Shaping a minibinder to a putative acetyltransferase from Rhodobacterales

The binder covers a patch of helices and loops on its target, a putative acetyltransferase from Rhodobacterales. Leucines, a phenylalanine and a proline provide nonpolar surface there, interspersed with acidic side chains, arginines and other polar groups.

Target sequence: MPFRIRAGSPHEPQATALLESSQRLMQDLFTAEENYYLSVEVLCAESVVFLVAEEDERILGCVAMRRMDGYGEIKSLFTLPEARGRGIAAGLVNRLEEIARESGYPLLRLETGDLLHEAHRLYARQGFDLCEPFGDYADTSASIFMEKQLA

Starting binder, 78 residues long: RTPEELAERLLSRLRELLEEHYSPEEAAAQVAEFRAILTARIEENGQDAVERFGYWVAYAGVTGQDPYEYIQIWANSQ

The two are predicted to dock like this:
């Protein structure tokens, strides 16, 4: 078992680096109006579950779930480029689903950029379906929205 | 937005990173090297190639490593 998934903090230096990388990717691919980035400060809130995938003290990926009214929102999924193809992202999402079910959430939702085809395929494989924009999200052509019923 | 348009945005971002470490002439040559590789990978794998390159460029900006040496890992990958 090469990697483990654990609770983490956005302030761990390796996690901060992954979050900064995620922010840069969004800035490189999308406009500010298309970008729904969450700051490290917001990700440290008590309402946020933050997970890391770790191997030999290296953090290979991270993900967050923000507690919303009636659903959990998946945010900030990112894996190291050199660690692709190892099931890290799927493992992180699976662990969030377990936590969400244990906490009684009936629904998970996410927004992702339309250019992130691999992320879309990952969520589809995990049983997420396309949905309409939710919360404060604008209906833009640069975003896709997905959800999964847990109950 | 085409894969080619996105590729040029990413290469422009990478040039900015390289110029923090190299002369403009060196950075231009390095970008030309990576453009050729990326172009070939786009022909083979389409949008997925650009998306993957984007992840590498994004992490190159935070890794603390020489960006040329870091992106060479991508360039040498299958």
């Amino acid at each position: 078992m090469p990697f483990r998934i654990r609770a983490g903090s956005p302030h761990e230096p390796q996690a901060t680096a992954l979050l900064e990388s995620s922010q840069r990717l969004m800035q490189d691919l999308f406009t500010a109006e298309e970008n729904y980035y969450l700051s490290v400060e917001v990700l440290c809130a008590e309402s946020v579950v933050f997970l890391v995938a770790e191997e030999d003290e290296r953090i290979l990926g991270c993900v967050a779930m923000r507690r919303m009214d009636g659903y959990g929102e998946i945010k900030s999924l990112f894996t190291l480029p050199e660690a692709r193809g190892r099931g890290i992202a799927a493992g992180l999402v699976n662990r969030l689903e377990e936590i969400a079910r244990e906490s009684g959430y009936p629904l998970l939702r996410l927004e992702t950029g339309d250019l992130l085809h691999e992320a879309h395929r990952l969520y589809a494989r995990q049983g997420f379906d396309l949905c309409e924009p939710f919360g404060d999200y604008a209906d833009t052509s640069a975003s896709i929205f997905m959800e999964k019923q847990l109950a | 937005r085409t894969p080619e348009e996105l590729a040029e945005r990413l290469l422009s971002r990478l040039r900015e990173l390289l110029e923090e470490h190299y002369s403009p002439e060196e950075a231009a040559a390095q970008v030309a090297e990576f453009r050729a590789i990326l172009t070939a990978r786009i022909e083979e794998n389409g949008q997925d190639a650009v998306e993957r390159f984007g992840y590498w460029v994004a992490y190159a900006g935070v890794t603390g490593q020489d960006p040329y040496e870091y992106i060479q890992i991508w360039a040498n990958s299958q």

The binder's third helix supplies most of the interface, reaching target residues that include S21, L25, P81 and E118. Its first helix lies against target D28 and L29, and its fourth touches target E82. All structures and outcomes here are computed, and none has been checked by experiment. Each mutant is compared with the reference, meaning the best design so far, and every mutation is in the binder.

What happens when T39D and R52N are made together? T39, in the second helix, has no lasting contact with the target. R52, in the third, forms a salt bridge with target E118 but lies against the likewise positive target R84.

Prediction: The mutant ranks far higher and becomes the reference, carrying both mutations forward. N52 hydrogen bonds to target R84, binder Y55 now touches that arginine too, and D39 makes no steady contact. Replacing repulsion with a hydrogen bond is the likely benefit, though this mutant cannot separate the two changes.

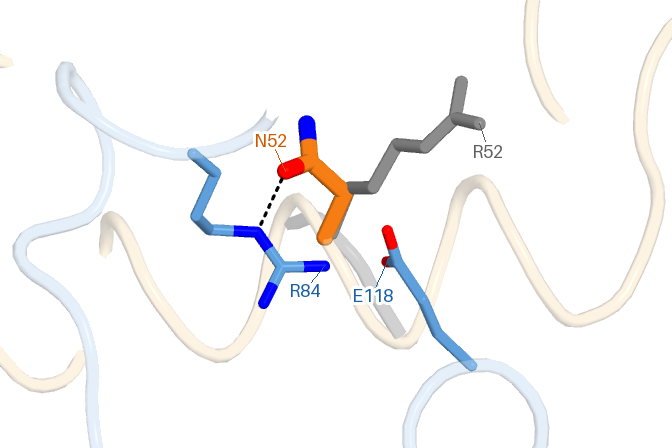
R52N beside target R84 and E118, with the old side chain gray, the new one orange and target residues blue. Throughout, dashed lines are the polar contacts of just the one model drawn; the text follows the consensus of the predictions, so the two can differ.

How does the pair R9H and Y55D fare? R9, in the first helix, hydrogen bonds to the backbone of target Q27 and D28. Y55, in the third, rests against target L25, F78, P81 and R84.

Prediction: It ranks far lower and is dropped. H9 merely touches target D28. D55 keeps target P81 and forms a salt bridge with R84, but loses L25 and F78. The new charge pair probably cannot repay the lost aromatic packing and hydrogen bonds.

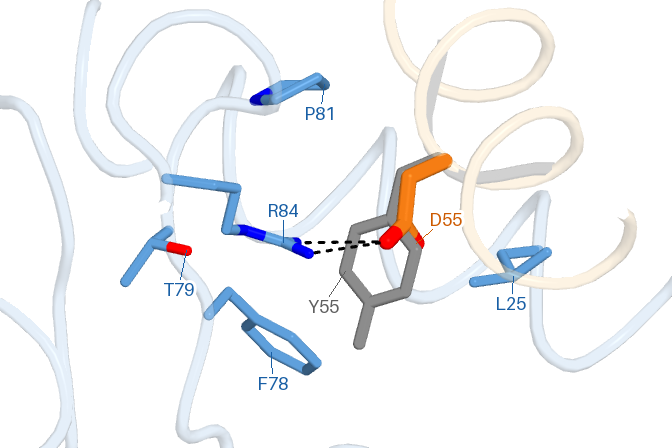
Y55D among target L25, F78, P81 and R84.

What follows from L6I with Y70H? L6, in the first helix, touches target L115, while Y70, in the fourth, leans on target E82 and hydrogen bonds to it.

Prediction: This mutant ranks lower, so the reference stays. I6 still meets target L115, but H70 has no steady partner. The shorter histidine may fail to reach E82, although a cost from isoleucine cannot be excluded.

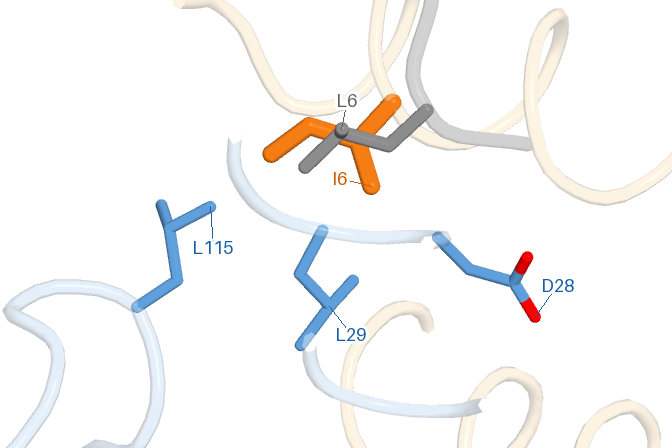
L6I near target D28, L29 and L115.

What if the third helix receives E51A and G54A? E51 touches target L116 and hydrogen bonds to the backbone of H117 and E118, despite the latter's negative charge. G54 only grazes target L25.

Prediction: The pair ranks lower and is not kept. A51 touches target L29 but loses the backbone bonds, and A54 just brushes L25 and L29. Those bonds may be worth more than relief from repulsion.

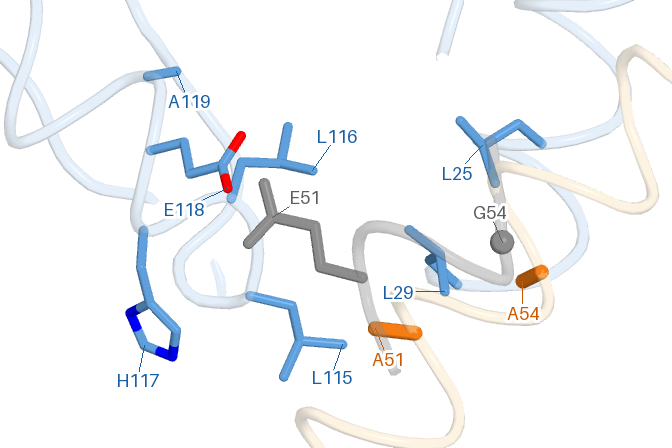
E51A and G54A with target L25, L29, L116, H117 and E118.

How does W56M compare? The tryptophan, in the third helix, lies against target P81 and E82.

Prediction: Methionine ranks far lower and is discarded. The binder cannot be placed reliably on the target, so its new contacts are unknown. Aromatic rings often stack well on proline, and a flexible methionine is plausibly a poor substitute.

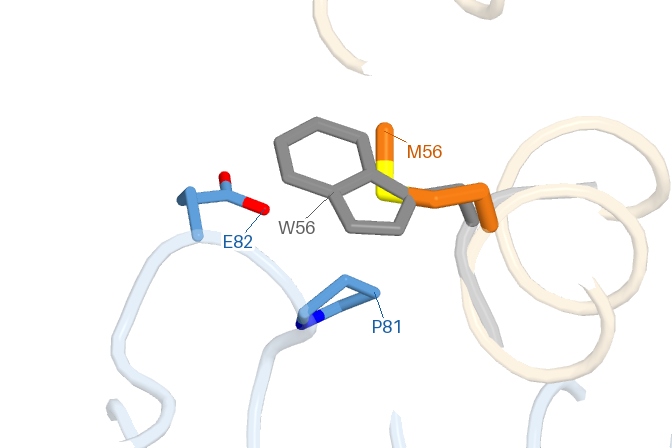
W56M beside target P81 and E82.

What does R9K do? It retains the positive charge of the arginine that bonds to the backbone of target Q27 and D28.

Prediction: The mutant ranks lower, and R9 remains. K9 touches target D28 and bonds to its backbone, but the bond to Q27 disappears, as does binder R13's packing against D28. Arginine's broad, branched tip probably suits this site better than lysine's single amino group.

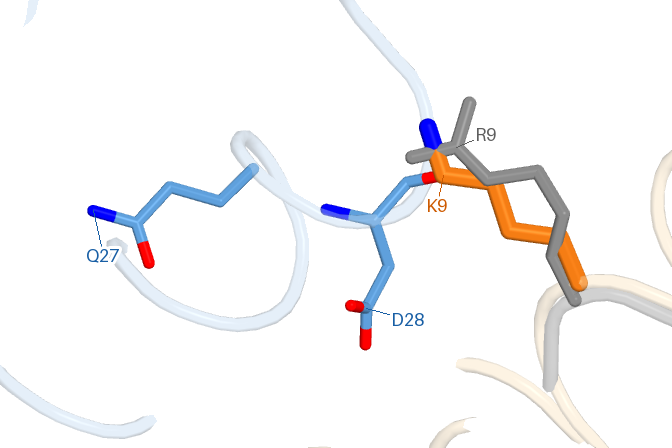
R9K with target Q27 and D28.

Where does Y59H land? In the reference, this third-helix tyrosine sits against target L80 and P81.

Prediction: It ranks higher and becomes the new reference. H59 keeps both contacts while also touching and hydrogen bonding to target S21, although binder R9 loses its bond to target Q27. The smaller ring seems to offer the serine a polar partner without sacrificing packing.

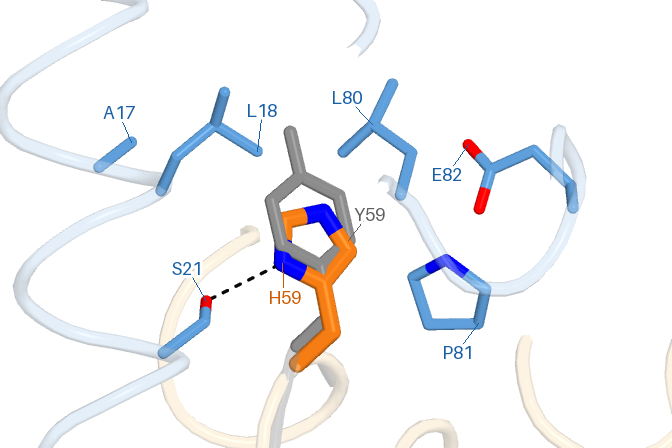
Y59H near target S21, L80 and P81.

What is the effect of A58F? This alanine in the third helix nestles against target R24 and L25.

Prediction: Phenylalanine ranks far lower, and alanine stays. No dependable model of the complex emerges. The likely reason is that the helices approach too closely here to admit a large ring.

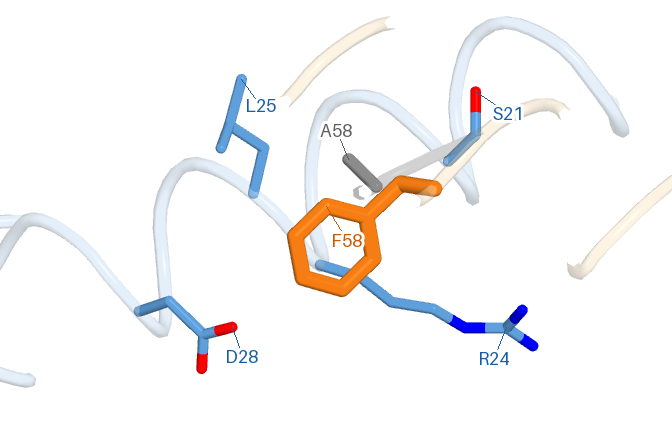
A58F among target S21, R24, L25 and D28.

What about H59Y together with I73K? H59 hydrogen bonds to target S21 and touches S21, L80 and P81. I73, in the fourth helix, has no regular target contact.

Prediction: The combination ranks lower and is set aside. Y59 keeps target L80 and P81 but bonds to S21 through its own backbone, while K73 finds no steady partner. Losing histidine's side-chain bond is a reasonable explanation, though K73 may contribute.

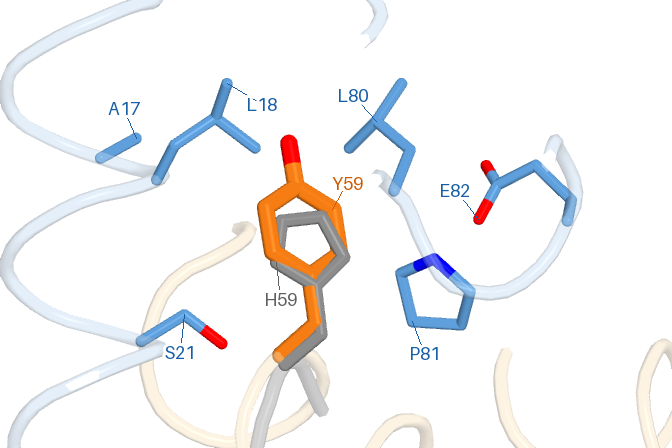
H59Y beside target S21, L80 and P81.

How do R13E and Q47L perform together? R13, in the first helix, now only skims target D28. Q47, in the third, touches target H117.

Prediction: They rank far lower, and neither is retained. L47 still touches target H117, whereas E13 puts a negative charge close to target D28. Repulsion is the likelier culprit, since charges can matter even with little direct contact, but neither mutation is tested alone.

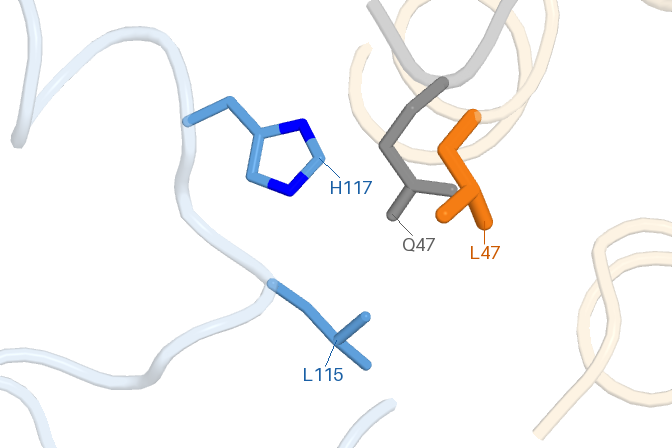
Q47L with target L115 and H117.

What comes of V62N? The valine, in the third helix, contacts target A17, E20, S21 and R24.

Prediction: The mutant ranks about level with the reference, which keeps valine. N62 gives up that packing and hydrogen bonds to target S21, so the gain and loss appear to balance.

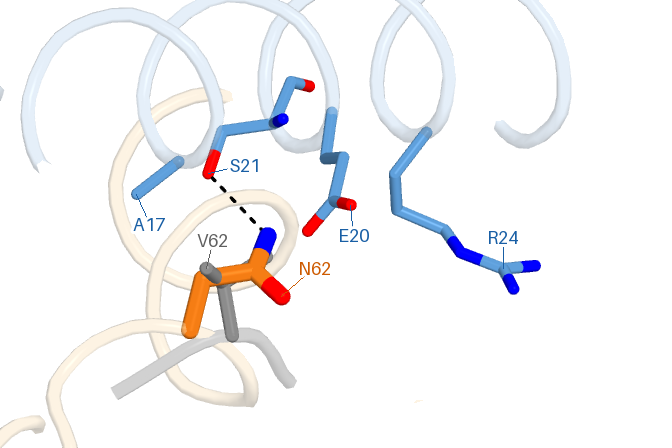
V62N near target A17, E20, S21 and R24.

What happens when A36D accompanies H59Y? A36, in the second helix, makes no lasting target contact, while H59 engages target S21, L80 and P81.

Prediction: This pair ranks lower, leaving the reference unchanged. D36 gains no steady contact, and Y59 again bonds to target S21 through its backbone. The recurring result suggests that the shared mutation, H59Y, is responsible.

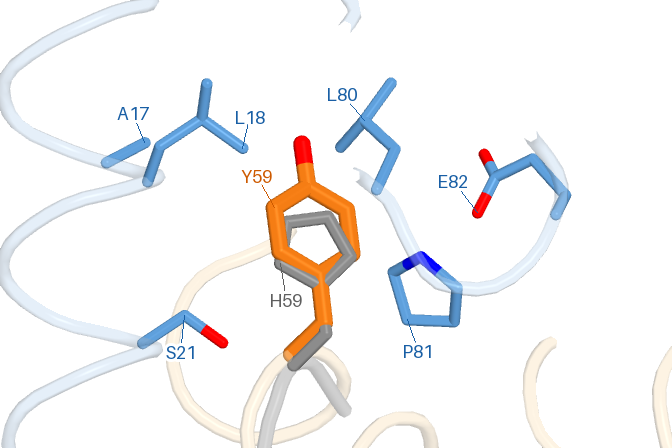
H59Y among target A17, S21, L80 and P81.

How does Q47W fare alone? It puts a large ring in place of the glutamine touching target H117.

Prediction: The ranking is essentially unchanged, and Q47 stays. W47 touches both target H117 and L115. There is apparently room for bulk, but the contacts do not explain why the added packing brings no gain.

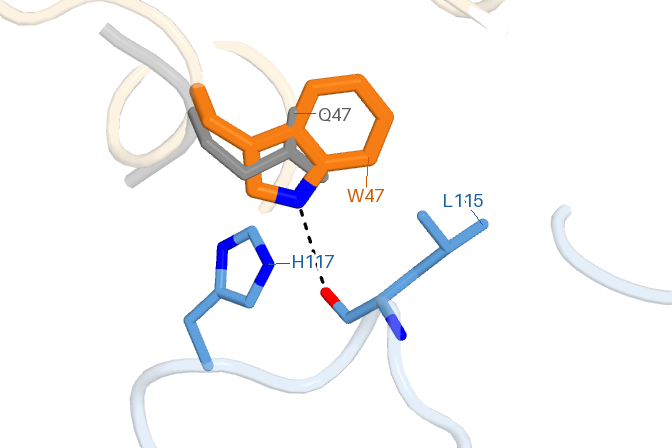
Q47W beside target L115 and H117.

What results from R13Y with Q47T? R13 lightly brushes target D28, and Q47 rests on target H117.

Prediction: The mutant ranks far lower and is dropped, with no trustworthy arrangement from which to read contacts. Losing the positive charge near target D28 could matter, as could threonine's modest tendency to form helices. The two effects cannot be separated.

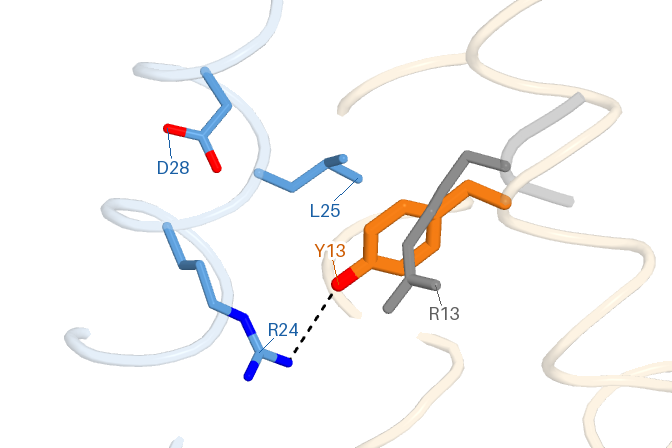
R13Y near target R24, L25 and D28.

What if D39T and H59Y restore two starting residues? D39 has no steady target partner, while H59 bonds to target S21 and touches S21, L80 and P81.

Prediction: The mutant ranks lower, so D39 and H59 remain. T39 makes no lasting contact, and Y59 keeps the packing without the hydrogen bond. The drop resembles those of the other H59Y mutants, hinting that position 39 matters little and that R52N accounts for most of the early gain.

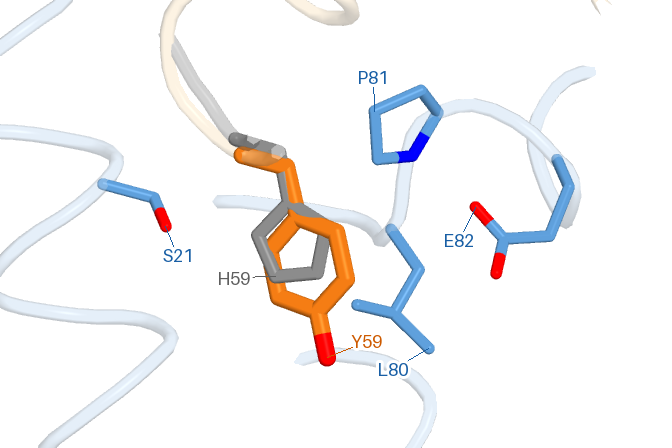
H59Y with target S21, L80, P81 and E82.

What does L10E do? This leucine in the first helix lies against target D28.

Prediction: Glutamate ranks far lower and is not adopted. The binder's placement becomes too uncertain to describe. An acid here may repel target D28, or losing the leucine may unsettle the binder's own packing.

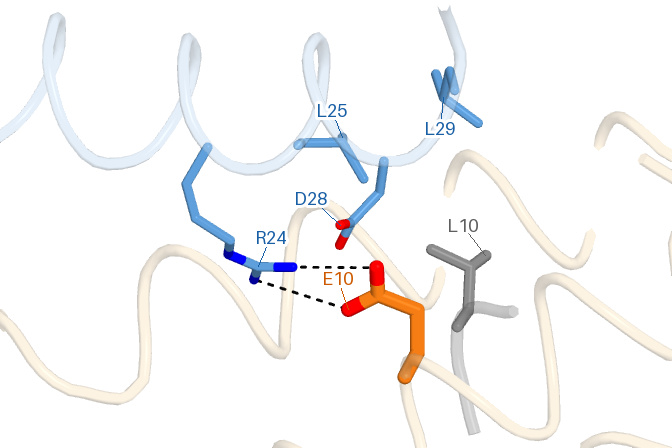
L10E among target R24, L25, D28 and L29.

The best design overall carries T39D, R52N and Y59H. It ranks far higher than the starting binder, and its interface is predicted with confidence.

Final sequence: RTPEELAERLLSRLRELLEEHYSPEEAAAQVAEFRAILDARIEENGQDAVENFGYWVAHAGVTGQDPYEYIQIWANSQ

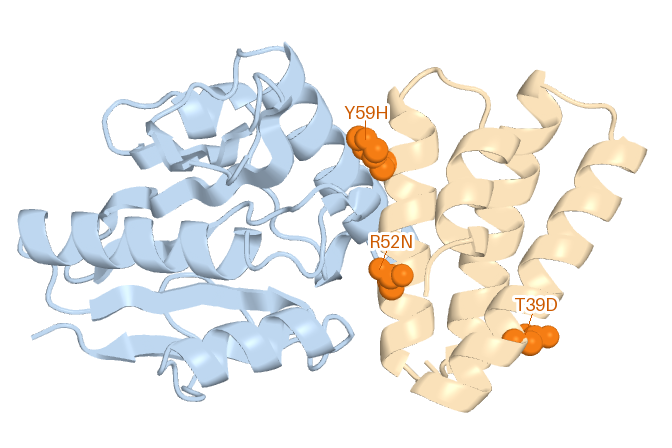
The whole final complex, with the target pale blue, the binder pale orange and the side chains changed by T39D, R52N and Y59H as orange spheres.

The predictions favor a binder whose third helix covers the target's nonpolar surface with aromatic rings: Y55 against target L25, F78 and P81, and W56 against target P81 and E82. A small side chain suits binder position 58, opposite target R24 and L25. Around these, the favored polar partners are binder N52 for target R84, H59 for target S21 and E51 for the backbone of target H117 and E118. On the flanks, binder R9, L10 and R13 suit the region around target D28, and Y70 suits target E82. The evidence is most direct at binder positions 9, 10, 56, 58 and 59, each mutated alone, while the other preferences are inferred from pairs.

Binder position 47 tolerates tryptophan and position 62 tolerates asparagine, neither with a predicted gain. The predictions argue against acids facing target D28, a positive charge crowding target R84, bulk at binder position 58, and giving up the aromatic rings around target P81.